The starting design was a helical minibinder of 91 residues, modelled against the BAG domain of chicken BAG family molecular chaperone regulator 5.

Target sequence: SIKRLHEIQKEVKEIEQQVAVFSGLSTDRDYKKLERSLTKQLFEIDSVDTEGKGDIQQARKRAAQETERLLKELEQNA

Starting binder sequence: SSKEYIQKVIDFLKEQAPEVKDPELRKEIRSLIIKHKRSVGISEEEAELLAKVSKDIDDEEARKELFDAAGGNSLALKTYPVLRKIKDDLN

Predicted structure:
């Protein structure tokens, strides 16, 4: 579970670089691809079993918050 | 029909909007209500699964089915993050 979260966080960081340089419209193909990729990460984060462990719960929460921040940033940059 | 399920999603969002503490989240909820009222291109399966997930965000099976059904559907992909933010705000 924690390894899965680290894999997801790594993917989110790669997407972050693309969000940071995005300068198009919300109807743009690149915008829609970034939105889809980030939202898929949220689905995957929420499917991570926390195993009743608080540290995994916190790591999952942080990963979700970072992904949500990027979705908001993407929408604001469009 | 998809209209019945879409109405269930709208009703849930309307119920939650006054209860959330974050004003930006409230704006997102109201925007989604408008989009669902004008819904075009959301399948009956997606609407049903959104309604199911809105009632119980922790239903892992429903989430997995929604994820598989959504594919590239923008309305479903926009609604899910809001549903999870509502749960977090109300906790």
């Amino acid at each position: 579970s924690i390894k899965r979260l680290h894999e997801i966080q790594k993917e989110v960081k790669e997407i972050e670089q693309q969000v940071a340089v995005f300068s198009g419209l919300s109807t743009d193909r690149d915008y829609k691809k970034l939105e889809r990729s980030l939202t898929k990460q949220l689905f995957e984060i929420d499917s991570v079993d926390t195993e009743g462990k608080g540290d995994i719960q916190q790591a999952r929460k942080r990963a979700a918050q970072e992904t949500e921040r990027l979705l908001k940033e993407l929408e604001q940059n469009a | 029909s998809s209209k019945e399920y879409i109405q269930k999603v709208i009703d849930f969002l309307k119920e939650q909007a006054p209860e959330v503490k974050d004003p930006e989240l409230r704006k997102e909820i109201r925007s989604l209500i408008i989009k669902h009222k004008r819904s075009v291109g959301i399948s009956e399966e997606e609407a049903e699964l959104l309604a199911k997930v809105s009632k119980d965000i922790d239903d892992e099976e429903a989430r997995k089915e929604l994820f598989d059904a959504a594919g590239g559907n923008s309305l479903a992909l926009k609604t899910y993050p809001v549903l999870r933010k509502i749960k977090d705000d109300l906790n």

All structures and changes in binding described here were computed, and none was measured at the bench.

The binder laid its fourth and fifth helices against a helical face of the target. From helix 4, Arg63 hydrogen-bonded to the backbone of target Asp46, and Phe67 rested on target Lys40 and Phe43. From helix 5, Leu77 lay against target Arg36 and Thr39, while Lys78 formed a salt bridge with target Glu35. Binder Tyr80 covered the target's Leu42 and Phe43 and hydrogen-bonded to its Asp46, and binder Pro81 met target Leu42 and Leu71. Further along, binder Arg84 formed salt bridges with target Asp46 and Glu68, the latter also touched by binder Lys85. Each step mutated the current lead, initially this design.

Step 1 combined Pro81Tyr and Lys85Tyr. In silico, affinity fell far below that of the current lead. The binder could no longer be placed reliably, so the new contacts were uncertain. Two aromatic rings may have been too bulky where helix 5 met target Leu42, Leu71 and Glu68. Neither was kept.

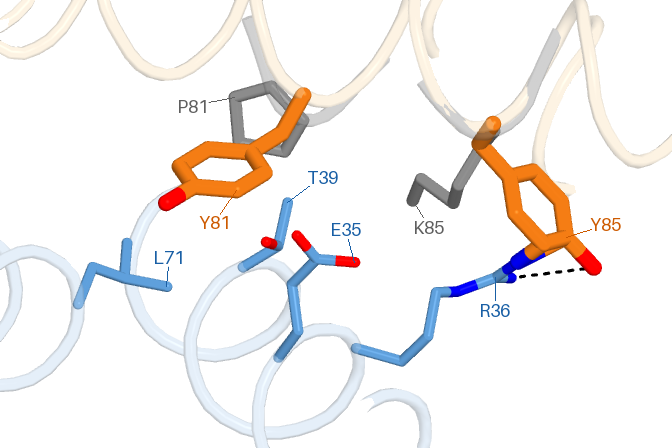
Pro81Tyr and Lys85Tyr with target Glu35, Arg36, Thr39 and Leu71, the old binder overlaid on the new pose (old side chains gray, new ones orange, target residues blue). Dashes in these pictures mark polar contacts in a single prediction; some don't hold up in repeat predictions, and the text doesn't count them.

Step 2 paired Glu60Asn with Leu77Tyr. Placed in the current lead, they appeared highly unfavorable to predicted binding and were dropped. No dependable pose emerged. Glu60, in helix 4, had only grazed target Ser47, whereas Leu77 had sat against target Arg36 and Thr39, making the larger tyrosine the likelier cause.

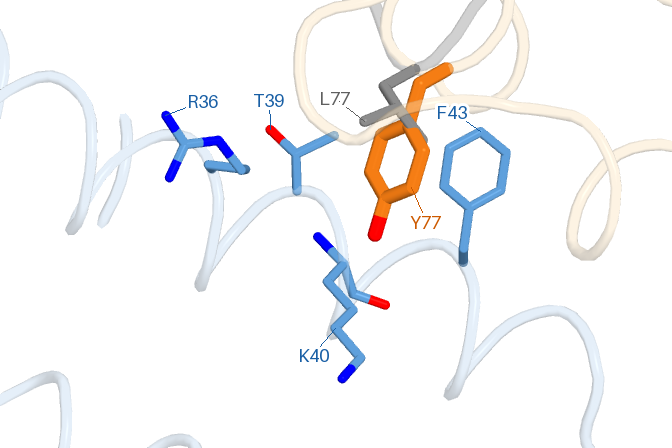
Leu77Tyr with target Arg36, Thr39, Lys40 and Phe43, the old binder overlaid on the new pose.

Step 3 introduced Pro81Leu and Lys85Arg. They produced a loss in modelled binding and were discarded. The pose was again uncertain. Arginine preserved the positive charge beside target Glu68, so leucine may have fitted poorly against target Leu42 and Leu71, though neither mutation was tried alone.

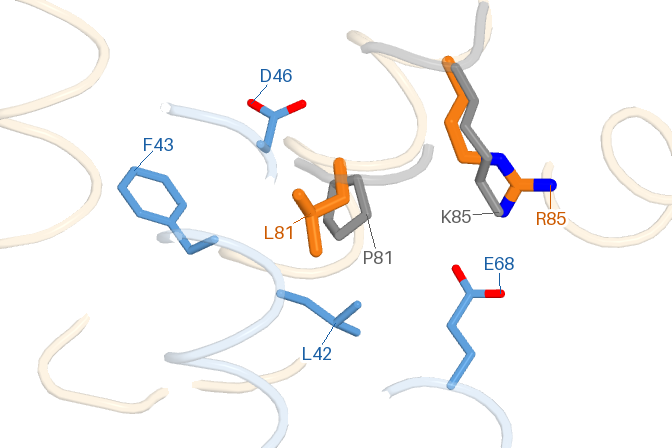
Pro81Leu and Lys85Arg with target Leu42, Phe43, Asp46 and Glu68, the old binder overlaid on the new pose.

Step 4 brought Arg63Asn, Phe67Trp and Gly71Glu. Between this variant and the current lead, the better predicted binder was by far the lead, which stayed. The mutations shortened the side chain reaching target Asp46, enlarged the ring on target Lys40 and Phe43, and replaced a flexible loop glycine near target Arg36. Without a trustworthy pose, all three remained suspects.

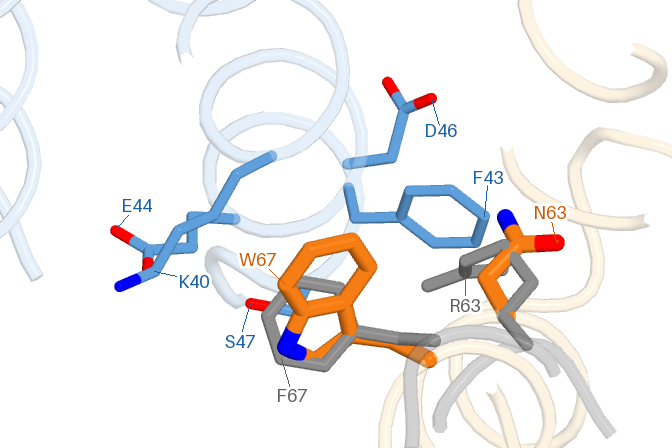
Phe67Trp and Arg63Asn with target Lys40, Phe43, Glu44, Asp46 and Ser47.

Step 5 tried Glu60Gln and Tyr80Met. The pair greatly weakened predicted affinity and was set aside. The variant had no well-defined placement. Methionine lacks both the ring that had covered target Leu42 and Phe43 and the hydroxyl suited to bonding with target Asp46, which probably mattered more than the change at the marginal Glu60.

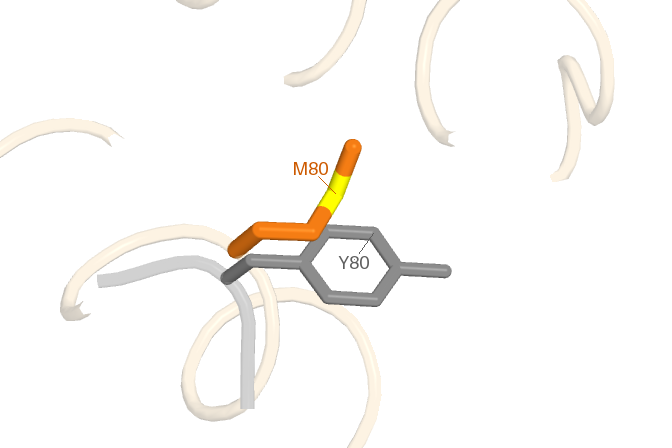
Tyr80Met, the old binder overlaid on the new pose, with no target residue near enough to draw.

Step 6 made Ser74His, Lys78Asp and Tyr80Arg in helix 5. Together they seemed to hurt computed binding severely and were rejected. The pose was unresolved, but aspartate would be expected to repel target Glu35, the former partner of Lys78, and arginine put a charge where a ring had met hydrophobic residues. Ser74 had made no consistent contact.

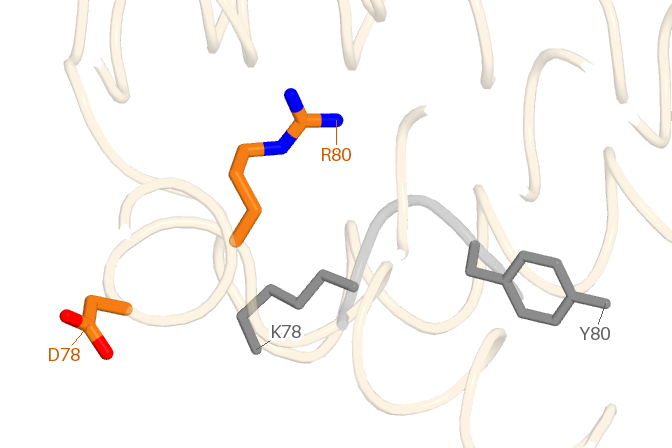
Tyr80Arg and Lys78Asp, the old binder overlaid on the new pose, with no target residue in drawing range.

Step 7 combined Ile57Leu in a loop with Val82Ile and Asp88Glu in helix 5. In silico, affinity declined steeply, and the current lead stood. None of the original residues had held a steady contact with the target, yet the variant lacked a reliable pose. The contacts did not explain this.

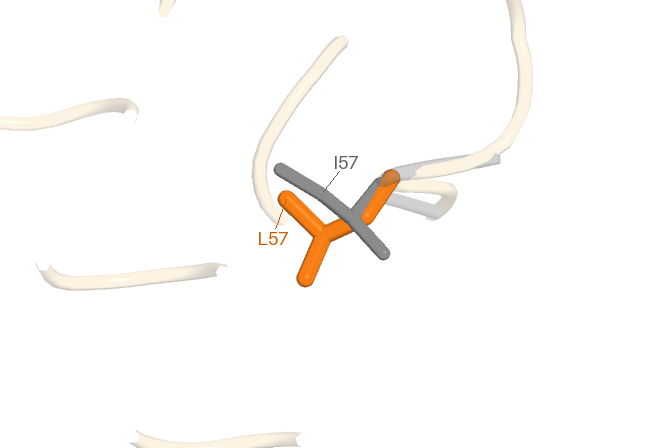
Ile57Leu, the old binder overlaid on the new pose, with no target residue close enough to show.

Step 8 paired Arg63Lys with Pro81Val. They appeared strongly favorable to predicted binding, and the variant became the current lead. Lys63 lay on target Phe43, giving up arginine's contacts with target Asp46. Val81 kept proline's partners, target Leu42 and Leu71. Elsewhere, binder Gly71 gained a backbone hydrogen bond to target Arg36 and Leu77 reached target Glu35, although Arg84 lost its packing on target Asp46 and Asp88 approached the similarly charged target Glu68. Compact valine may suit the two leucines better than the larger residues tried earlier, but its share could not be separated from that of Lys63.

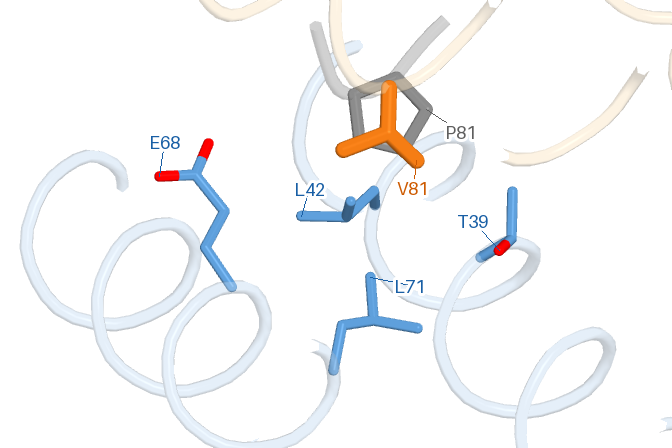
Pro81Val with target Thr39, Leu42, Glu68 and Leu71.

Step 9 introduced Glu60Met and Tyr80Phe. They produced a gain in modelled binding and were carried forward. Glu60 had only skimmed target Phe43, Asp46 and Ser47, whereas Met60 settled against all three. Tyr80 by now rested on target Thr39, without its original hydrogen bond, and Phe80 did the same. Target Asp46 also gained a salt bridge from binder Lys63 and renewed packing from Arg84. Exchanging an acid near that aspartate for a flexible hydrophobic chain plausibly helped, though neither mutation was isolated.

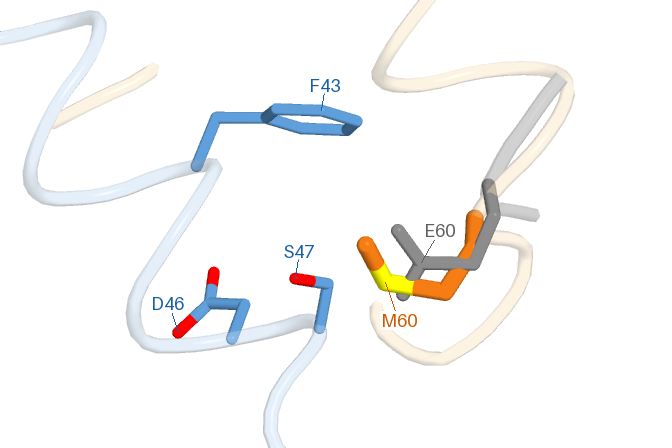
Glu60Met with target Phe43, Asp46 and Ser47.

Step 10 brought Lys55Glu and Gly72Glu. Of the two designs, the current lead was predicted to bind slightly better and was retained. Position 55, in helix 3, had no steady contact either way. In the loop before helix 5, Glu72 leaned on target Lys32, which glycine had scarcely reached. Binder Lys78 gained a salt bridge to target Glu75, but Lys85 lost its packing on target Glu68, perhaps offsetting the additions.

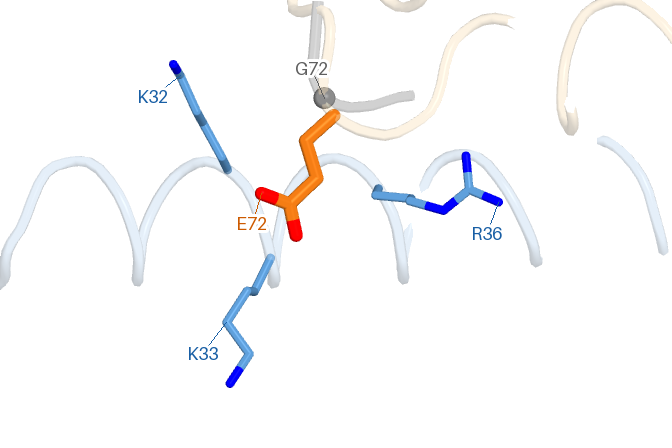
Gly72Glu with target Lys32, Lys33 and Arg36.

Step 11 tried Gly72Glu with Ser2Ala and Ser54Ala. The set left predicted affinity about as it was and was not adopted. Glu72 again met target Lys32, while the positions in helices 1 and 3 stayed out of the interface. The added contact evidently did not guarantee a gain.

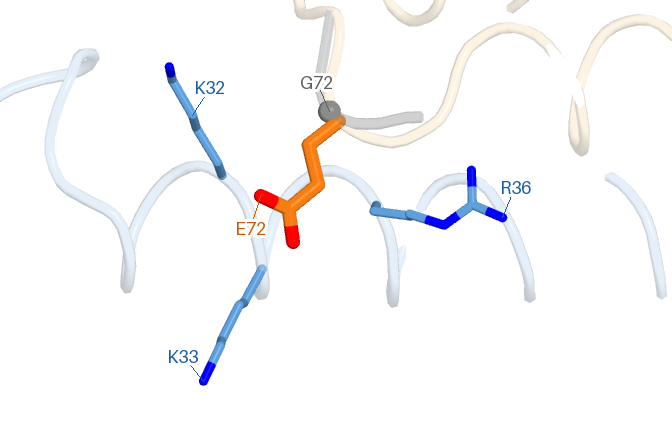
Gly72Glu beside target Lys32, Lys33 and Arg36.

Step 12 joined Gly72Glu to Pro18Lys and Ile34Ala. These seemed to help computed binding slightly, and all three entered the current lead. Glu72 lay against target Lys32 once more, and binder Lys63 added packing on target Asp46. Positions 18 and 34, in helices 1 and 2, made no lasting target contact. Since Glu72 had accompanied three different outcomes, the small gain may have arisen indirectly from these other mutations.

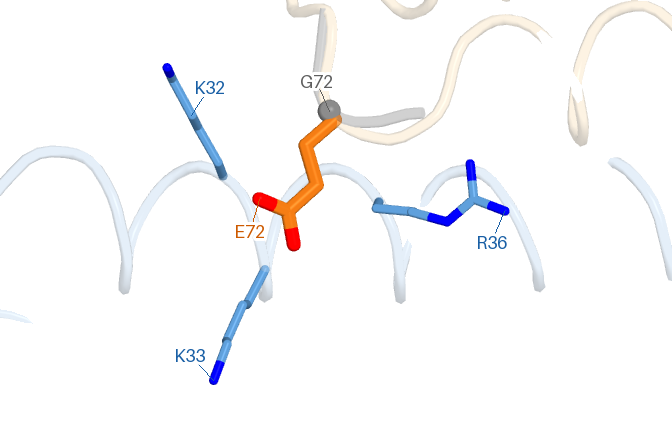
Gly72Glu and the nearby target residues Lys32, Lys33 and Arg36.

Step 13 combined Glu46Thr, away from the interface in binder helix 3, with Met60Pro. In silico, affinity was on par with the current lead, which was kept. Pro60 merely brushed target Phe43, giving up methionine's broader contact, and binder Lys63 lost its packing on target Asp46. This suggested that methionine's packing was dispensable, and that removing the acid or changing Tyr80 had counted for more in step 9.

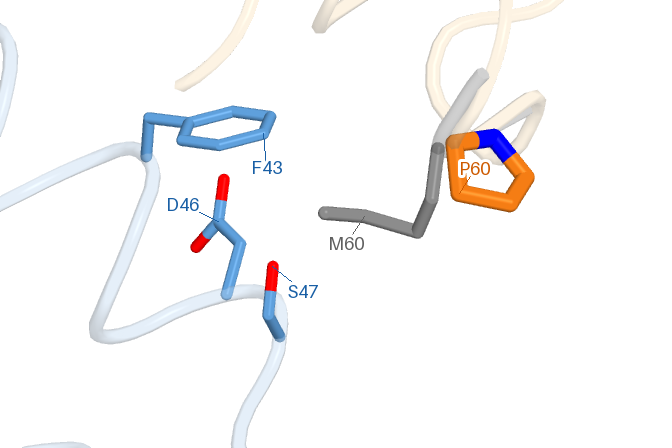
Met60Pro with target Phe43, Asp46 and Ser47.

Step 14 made Phe67Glu, Gly71Glu and Glu72Gln. In the current lead they appeared very unfavorable to predicted binding and were dropped. Phe67 had spanned target Arg36, Thr39 and Lys40, but Glu67 sat on target Phe43, near the negative charge of target Glu44. Glu71 preserved the backbone hydrogen bond to target Arg36, while Gln72 left target Lys32. The pose shifted, adding hydrogen bonds to target Ser47 and Arg36 but stripping Met60 of its packing and bringing binder Glu28 near target Glu68. Loss of the ring and repulsion between acids were plausible causes.

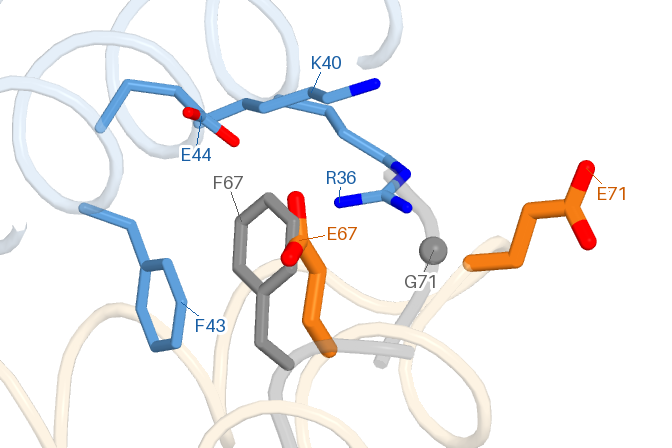
Phe67Glu and Gly71Glu with target Arg36, Lys40, Phe43 and Glu44, the old binder overlaid on the new pose.

Step 15 introduced Lys63Arg, Glu72Trp and Ser74Met. They produced a large loss in modelled binding and were not kept. No credible pose remained. Lys63 had formed a salt bridge with target Asp46, Glu72 had touched target Lys32, and Ser74 had come to hydrogen-bond with target Glu35. All three replacements were larger, so crowding was possible, as was a cost from losing the serine hydroxyl.

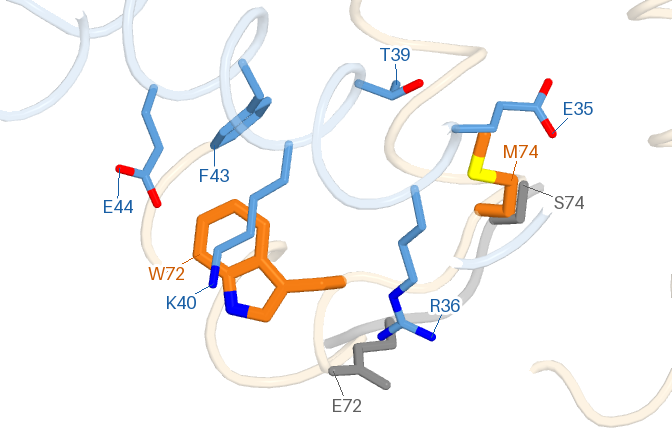
Glu72Trp and Ser74Met with target Glu35, Arg36, Thr39, Lys40, Phe43 and Glu44, the old binder overlaid on the new pose.

The best design was that of step 12, carrying Pro18Lys, Ile34Ala, Glu60Met, Arg63Lys, Gly72Glu, Tyr80Phe and Pro81Val. Its interface was modelled with confidence, and it was predicted to bind far better than the start.

Final binder sequence: SSKEYIQKVIDFLKEQAKEVKDPELRKEIRSLIAKHKRSVGISEEEAELLAKVSKDIDDMEAKKELFDAAGENSLALKTFVVLRKIKDDLN

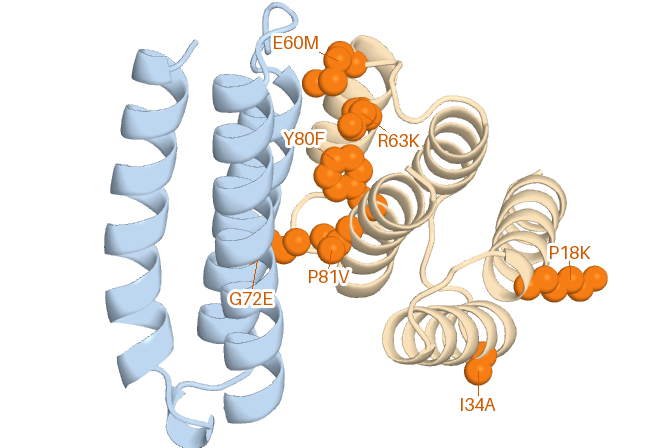
The whole final complex, with the target pale blue, the binder pale orange and side chains that differ from the start as orange spheres.

The predictions favored a hydrophobic center on binder helices 4 and 5: Phe67 and Leu77 over target Arg36 and Thr39, Phe80 against target Thr39 and Phe43, and a compact Val81 on target Leu42 and Leu71. Around it, they favored partners for the target's acids, with binder Lys63 and Arg84 at Asp46, Arg84 and Lys85 at Glu68, and Lys78 and a small, polar Ser74 at Glu35. Binder position 60 did about equally well with nonpolar methionine or proline, and Glu72 appeared optional. The changes to avoid, all inferred from combined mutations, were bulkier residues at binder positions 74, 77 and 81, enlarging or removing the ring at 67, removing the ring at 80, and new acids facing target Glu35 or Glu44. Even conservative mutations outside the contact surface could carry a heavy predicted cost.